Designing a minibinder for a bacterial 8-oxo-dGTP diphosphatase

The target is a bacterial 8-oxo-dGTP diphosphatase, an enzyme that breaks down an oxidized nucleotide before it can enter DNA. The site spans its N-terminal loop, an adjoining β-sheet face and the edge of a helix. The binder is a helical protein of 69 residues. All structures and binding outcomes here are computed predictions, not measurements.

Target sequence: MTGTTIKAPLAVCAAVIEKEGKVLLTQRPHGKQQGGFWEFPGGKIDPGESPHQSLKRELSEELAIEIEIDSLLETVYYHYDWGSVLIIAYLCRWTAGELAHIEVADHAWATPEQFSGYHILPADQPILDRLRSRYSEKSTKMNRKREKEMSQSTS

Starting binder: MDEIQQIAQTFVREYAQEYVANNPELTDDYPDAVYEFVRSVPSDPERARSLANQLRDEIRAEVERARAQ

This is the structural model for those sequences.
């Protein structure tokens, strides 16, 4: 009467790097599983590494850049045929290095309105949705701040 | 709630649902997944032990709740 063994999900980190109202997307190498699809850069958490250590390492390996991690943005639990993945997505800042395509096929800087133009991995969709909400909230705050400052200055 | 607790909450909820969906009649085959999760996310040994104990109890309770429905 033994059922199906359900292993813990594979833990993966993803970097949401914001720059000038856009976020960084990278294209998977065409020779890899799901090659040619777009995603947030990152990778598996290696044994003995914290999520932050793993993400910094992956960005250096894939793109030759250094990042600082600001906060947890979103977590995604996604079912593939081969198993489940837990994606841990962090808001990050690019702090150093010159972006190079070491382990990616391409990169793009995209606004939320531009996401539909990329074949983005389905597992990343909740992150895209969270970013759409975040950018809508930021736009609202900016408009309210501007209105308040103008009201105070016209007195 | 710190970042590790937020990640763990997603694990507890989603894993329990996946487990029950695939094992509607089993009750006690999920403690190994807790240790696998803890090994794959946090690196601090003292934090890892505390988290494993907490998650084992929480996932057992979540599985029991899912089956009672």
């Amino acid at each position: 009467m033994t059922g199906t063994t359900i292993k813990a999900p594979l833990a993966v980190c993803a970097a949401v790097i914001e720059k000038e109202g856009k976020v960084l997307l990278t294209q998977r190498p065409h020779g890899k599983q799901q090659g040619g699809f777009w995603e947030f850069p990152g990778g598996k958490i290696d044994p003995g590494e914290s999520p932050h250590q793993s993400l910094k390492r992956e960005l250096s390996e894939e793109l030759a850049i250094e990042i600082e991690i600001d906060s947890l943005l979103e977590t995604v639990y996604y079912h593939y045929d081969w198993g489940s993945v837990l994606i841990i997505a962090y808001l990050c800042r690019w702090t150093a290095g010159e972006l190079a395509h070491i382990e990616v096929a391409d990169h793009a800087w995209a606004t939320p309105e531009q996401f539909s133009g990329y074949h983005i991995l389905p597992a990343d969709q909740p992150i895209l949705d969270r970013l759409r909400s975040r950018y809508s909230e930021k736009s609202t705050k900016m408009n309210r701040k501007r209105e308040k400052e103008m009201s105070q200055s016209t007195s | 709630m710190d970042e590790i607790q937020q990640i763990a909450q997603t694990f507890v909820r989603e894993y329990a649902q996946e487990y029950v969906a695939n094992n509607p009649e089993l009750t006690d085959d999920y403690p190994d997944a807790v240790y696998e999760f803890v090994r794959s996310v946090p690196s601090d040994p003292e934090r890892a032990r505390s988290l494993a104990n907490q998650l084992r109890d929480e996932i057992r309770a979540e599985v029991e709740r899912a089956r009672a429905q």

Each trial alters the current lead, initially the starting binder, and is compared with it. Substitutions always refer to the binder.

1. D29E lengthens an acidic loop residue that makes no lasting contact with the target. Predicted affinity is essentially unchanged, and the lead stays as it is. Glutamate also stays clear of the target, so the extra methylene probably has nothing to act on.

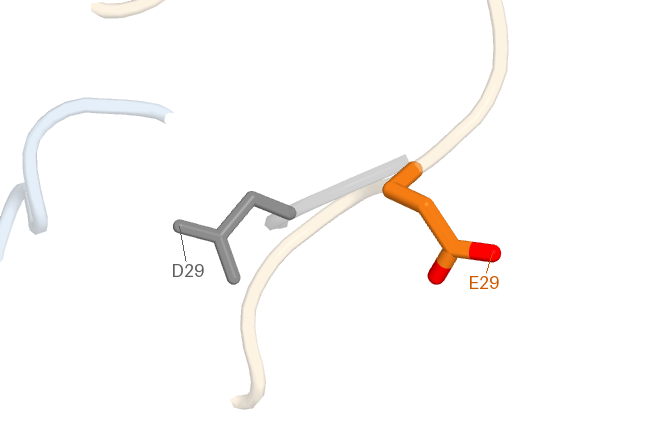
D29E, with the old binder overlaid on the new pose, the old side chain gray and the new one orange; target residues, blue in these close-ups, are too distant to appear. Dashes in these pictures mark polar contacts in a single prediction; the description keeps to bonds found in a majority of the models.

2. Y19W enlarges a helix 1 aromatic that rests against target I6. The substitution is predicted to be tolerated, without a gain, and is not kept. Tryptophan meets the same isoleucine and finds no further partner.

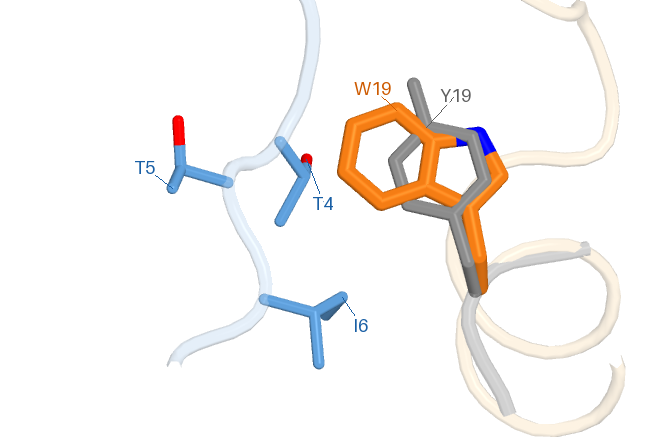
Y19W with target T4, T5 and I6.

3. L26M replaces a loop leucine lying against target G3. The variant is about as good a predicted binder as the lead, which stands. Methionine reaches target T2 as well as G3, but extra contact at this probably flexible chain end seems to be worth little.

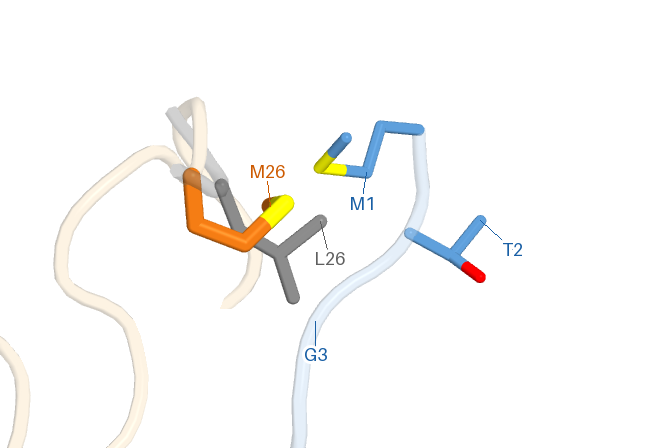
L26M with target M1, T2 and G3.

4. E3K and F37H come together. In helix 1, E3 hydrogen-bonds to target H52 and Y90 and touches L72, while F37 in helix 2 leans on target L86. Predicted affinity decreases sharply, and the pair is dropped. No reliable binding arrangement emerges. Lysine cannot accept hydrogen bonds as glutamate does, and histidine is a more polar neighbor for leucine, so either could be responsible.

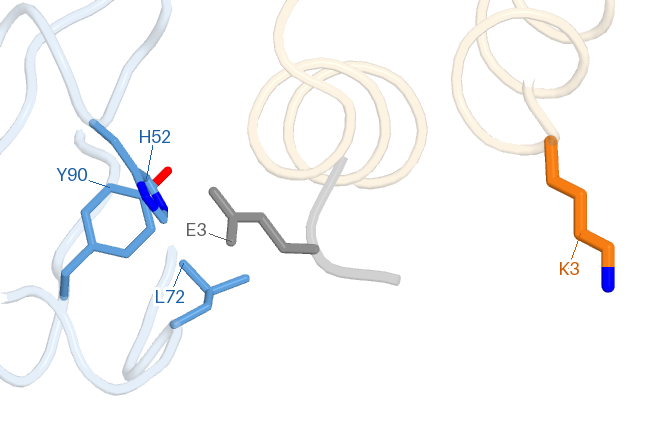
E3K, overlaid on the earlier design's pose, with target H52, L72 and Y90.

5. E14R reverses the charge of a helix 1 residue that lies against target Y77. This is expected to reduce affinity, so it is set aside. Arginine keeps the contact and even adds a hydrogen bond to the Y77 backbone. The contacts do not explain the loss, though holding a long, charged side chain in place may cost more than the bond returns.

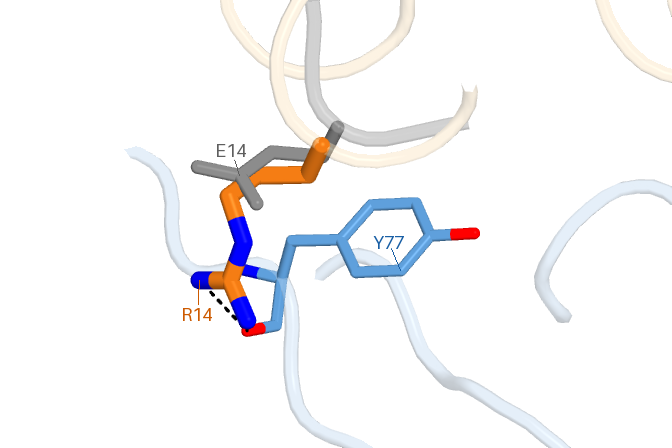
E14R with target Y77.

6. S43P changes a loop serine with no persistent target contact. Predicted affinity increases, and this variant becomes the current lead. Proline stays off the target too, but binder I7 now reaches target L72 and binder V41 reaches target I88. By restricting the backbone, proline may help seat these hydrophobic neighbors on the sheet.

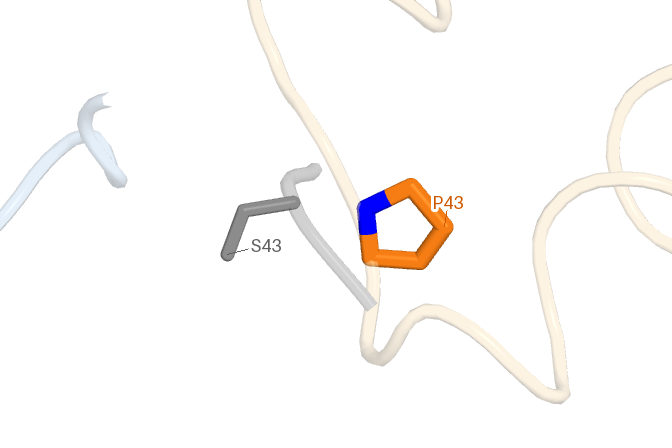
S43P, with the old binder overlaid on the new pose and no target residue near enough to draw.

7. Y15F is paired with Y30T. Y15, in helix 1, touches target I6 and hydrogen-bonds to its backbone, whereas loop residue Y30 has no regular target partner. The result is a poorer predicted binder and is not kept. Phenylalanine retains the I6 contact but cannot form the bond, and binder I7 and N23 lose touch with target L72 and G3, respectively. The missing hydroxyl is a plausible cause, although Y30T could affect the binder's own fold.

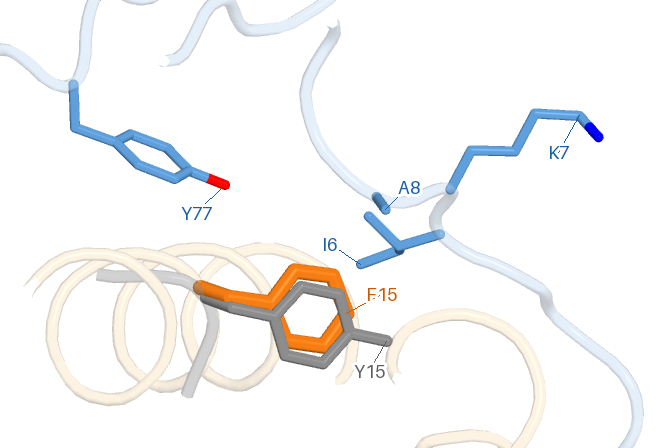
Y15F with target I6, K7, A8 and Y77.

8. A33E puts a longer, charged side chain in place of a helix 2 alanine that sits against target A8. It is predicted to be severely damaging and is discarded. The binder no longer has a dependable modelled position, which suggests that this close approach to the target's loop leaves little room for glutamate.

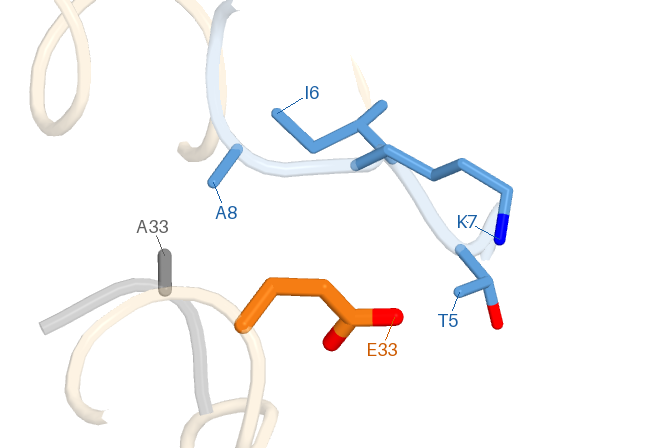
A33E with target T5, I6, K7 and A8.

9. Y19M exchanges the ring beside target I6 for a flexible hydrophobic chain. Predicted affinity holds about level, and the lead is retained. Methionine still touches I6, although binder I7, N22 and N23 each shed some target contact. Together with Y19W, this suggests that various large, largely nonpolar side chains can serve here.

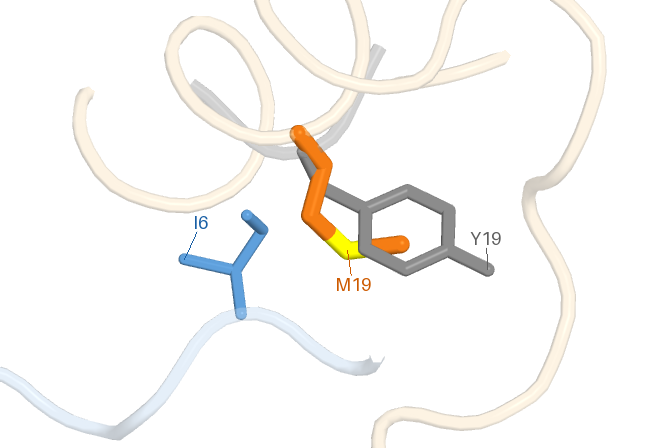
Y19M with target I6.

10. E3T and N23P alter opposite ends of the interface. E3 bonds to target H52 and Y90, and loop residue N23 lies along target G3 and T4, hydrogen-bonding to the T4 backbone. The pair is expected to reduce affinity greatly and is dropped. The complex cannot be modelled with confidence. Threonine may be too short for glutamate's partners, and proline lacks asparagine's amide, but their effects cannot be separated.

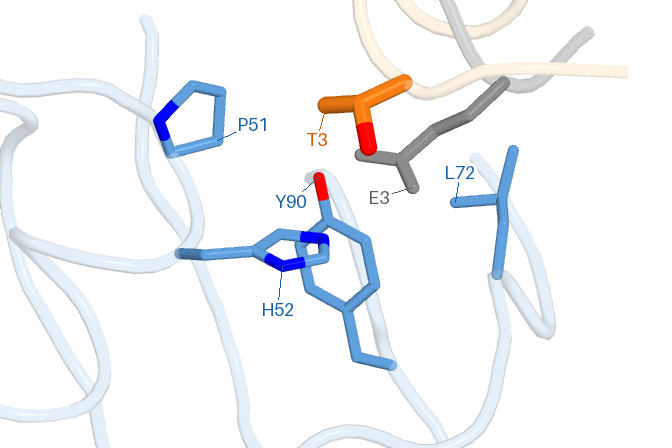
E3T with target P51, H52, L72 and Y90.

11. A33M places a long, uncharged residue where alanine meets target A8. This is a far poorer predicted binder, so alanine stays. Methionine touches target I6, K7 and A8, and binder E18 gains a hydrogen bond to target H79. However, binder Y15 loses its bond to the I6 backbone, and binder I7 leaves target L72. Since glutamate also fares badly, bulk is the likely shared problem at position 33.

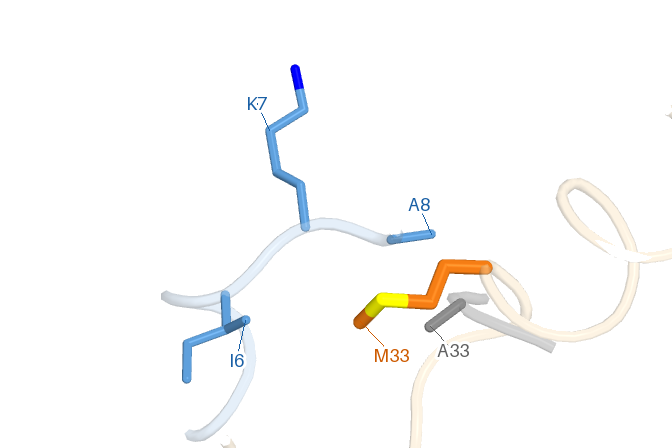
A33M with target I6, K7 and A8.

12. E3Y and Y19T replace the glutamate bonded to target H52 and Y90 and the tyrosine resting on target I6. Predicted affinity decreases steeply, and neither is carried forward. No trustworthy pose is found. Losing the carboxylate is again a suspect, but the small, β-branched threonine could also cover I6 poorly or weaken helix 1.

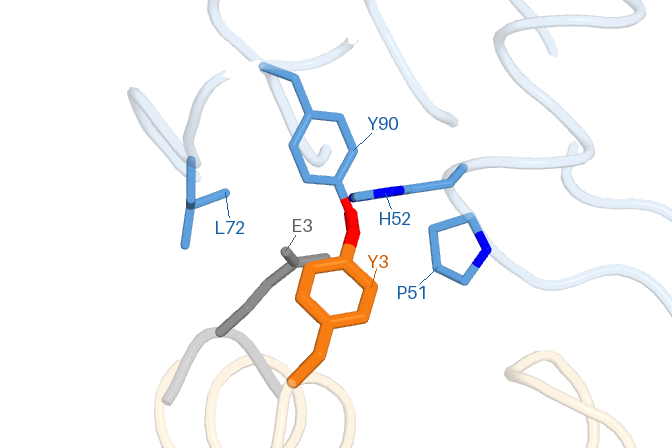
E3Y with target P51, H52, L72 and Y90.

13. I7L and E14Y both fall in helix 1, where I7 nestles against target L72 and I88, and E14 against target Y77. The combination is predicted to be highly damaging and is not kept. The binder's placement becomes uncertain. Leucine's different branching may fit the hydrophobic patch badly, or a second ring may crowd Y77.

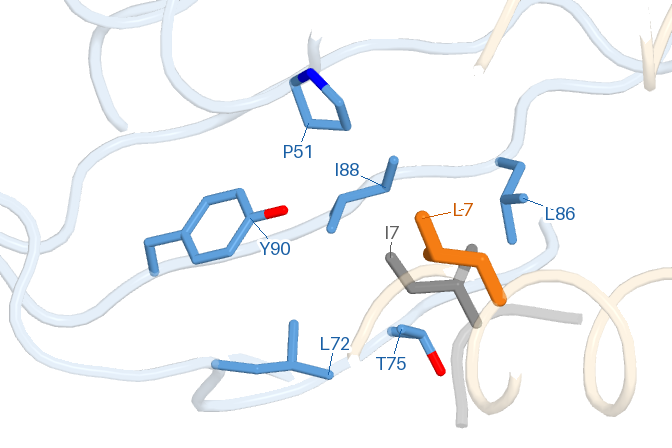
I7L with target P51, L72, T75, L86, I88 and Y90.

14. Q6R accompanies E18H, both in helix 1. Q6 touches target L72, while E18 contacts target I6 and H79 and hydrogen-bonds to Y77 and S84. The pair is predicted to be roughly neutral, leaving the lead in place. Arginine adds a hydrogen bond to the L72 backbone. Histidine keeps the I6 and H79 contacts but neither of glutamate's bonds, and binder I7 and N23 lose some contact. A gain may offset a loss, or both substitutions may matter little.

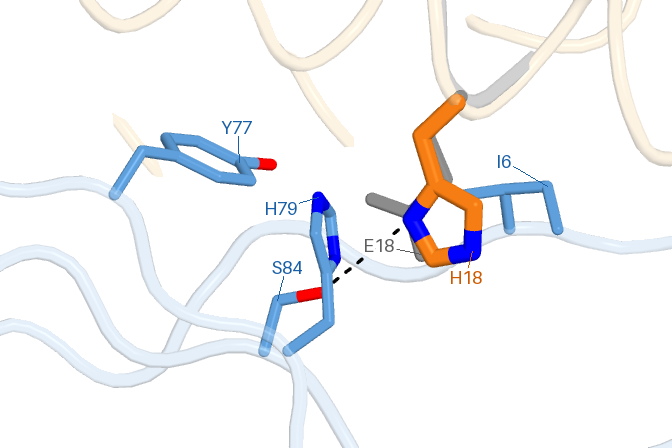
E18H with target I6, Y77, H79 and S84.

15. Y15N swaps the tyrosine that covers target I6 and bonds to its backbone for a short amide. Predicted affinity decreases markedly, so tyrosine stays. No convincing docked structure results. Asparagine can form hydrogen bonds, but probably lacks both the reach to make this one and the nonpolar surface to cover I6.

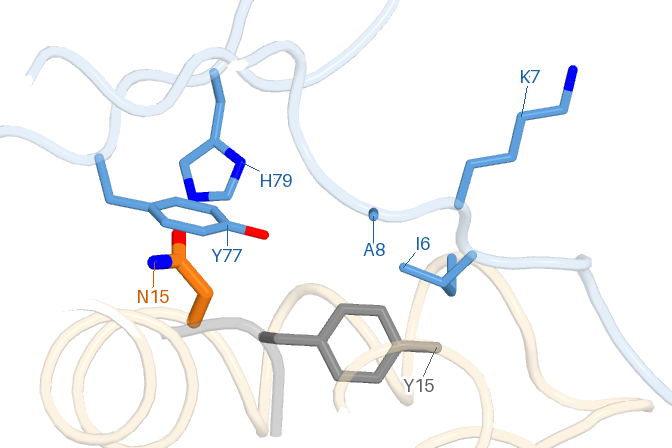
Y15N, overlaid on the earlier design's pose, with target I6, K7, A8, Y77 and H79.

16. Q6R is combined with E14G, changing the residues that touch target L72 and Y77, respectively. The pair is expected to enhance affinity, and both join S43P in the current lead. Arginine again bonds to the L72 backbone. Glycine only grazes Y77, but binder T10 now meets target V76 and Y77, and binder Y15 also reaches Y77. Contacts from binder I7 to target L72 and from binder E18 to target H79 fade. Removing the side chain at 14 may let the helix settle closer to the strand, though neither substitution is tested alone.

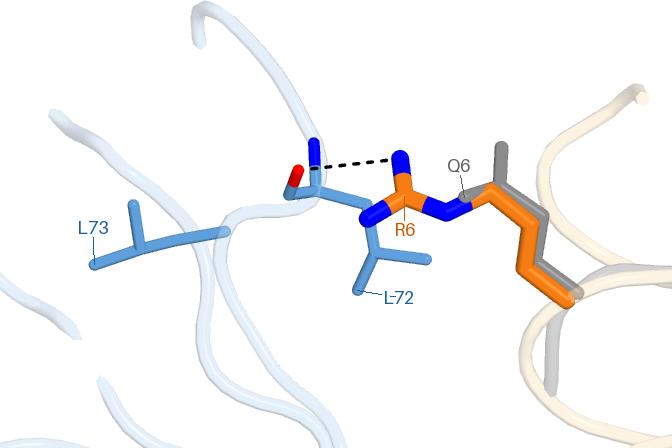
Q6R with target L72 and L73.

17. P24L and A33E change a loop proline with no sustained target contact and the alanine that now just brushes target A8. The variant is a much poorer predicted binder and is dropped. Leucine reaches target T4 and I6, while glutamate touches target K7 and bonds to the A8 backbone. The surrounding contacts rearrange, with binder N22 leaving T4 and I6. A33E, already predicted to be damaging alone, could account for the loss, so the effect of P24L remains unknown.

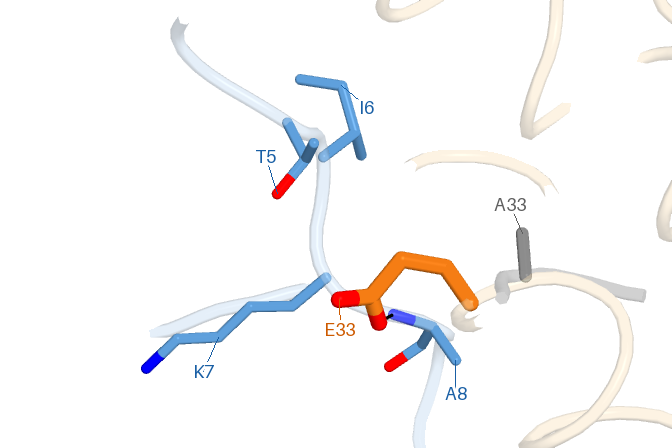
A33E with target T5, I6, K7 and A8.

18. Y15F is combined with A33E. Y15 bonds to the target I6 backbone and touches I6 and Y77, and A33 lies at the edge of contact with target A8. Predicted affinity decreases heavily, and the lead stands. Phenylalanine keeps the nonpolar contacts without the bond, and glutamate lies against I6. Among other shifts, binder E3 loses its hydrogen bond to target H52, hinting that crowding at the loop disturbs even the far end of the interface.

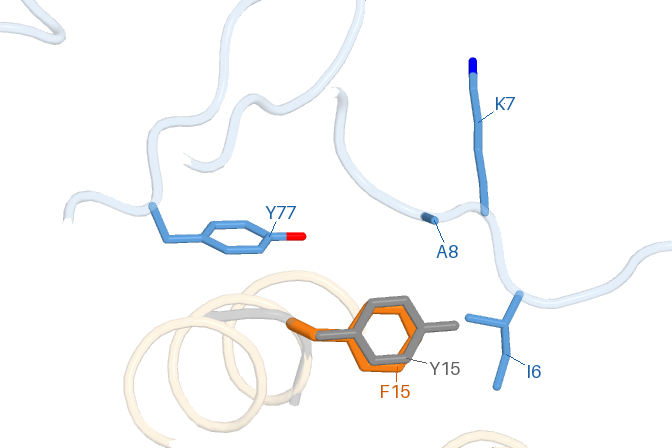
Y15F with target I6, K7, A8 and Y77.

19. Y15F and N53A remove the hydroxyl bonded to the target I6 backbone and shorten a helix 3 residue with no stable target contact. The pair is predicted to be damaging and is not adopted. Phenylalanine still meets target I6 and Y77, alanine stays off the target, and binder N22 loses target T4. Every Y15F variant has lower predicted affinity, which points to the lost bond, although each also carries another substitution.

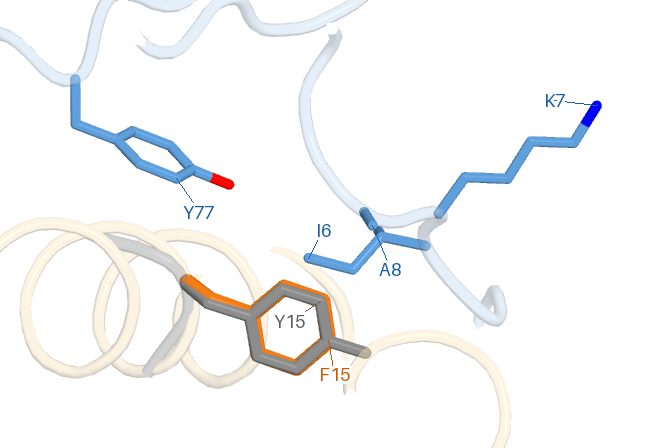
Y15F beside target I6, K7, A8 and Y77.

The best design overall is the lead from trial 16, carrying Q6R, E14G and S43P. It is a far better predicted binder than the start, and its interface is modelled with confidence.

Final binder: MDEIQRIAQTFVRGYAQEYVANNPELTDDYPDAVYEFVRSVPPDPERARSLANQLRDEIRAEVERARAQ

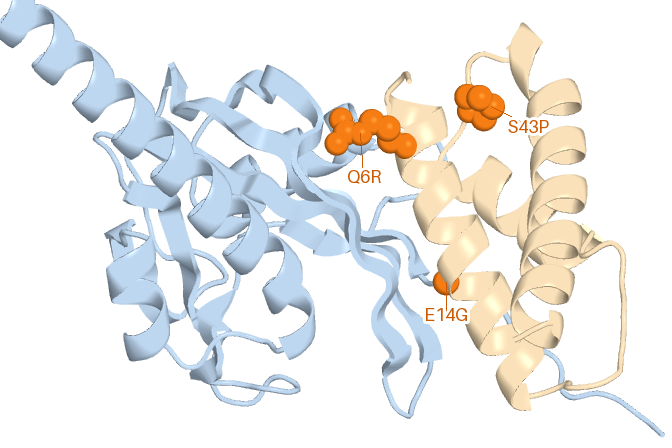
The final complex, with the target pale blue, the binder pale orange and the side chains that differ from the start as orange spheres.

The predictions favor a binder whose first helix lies along the target's sheet and holds its N-terminal loop. The clearest requirement is tyrosine at binder position 15, with its ring against target I6 and Y77 and a hydrogen bond to the I6 backbone. Position 19 accepts several large, mostly nonpolar residues. At the other end, glutamate at 3 appears worth keeping for its bonds to target H52 and Y90, though it is only ever replaced alongside another residue.

Between these ends, binder I7 and F37 supply hydrophobic contact with target I88 and L86, binder T10 bonds to target T75, and binder E18 bonds to target Y77, H79 and S84. These roles rest mainly on the modelled structure, since no trial isolates them. The predictions also favor arginine at 6 together with glycine at 14, and proline at 43. They argue against side chains as large as glutamate or methionine at 33, arginine at 14, and giving up the tyrosine at 15, even where a substitution brings new contacts.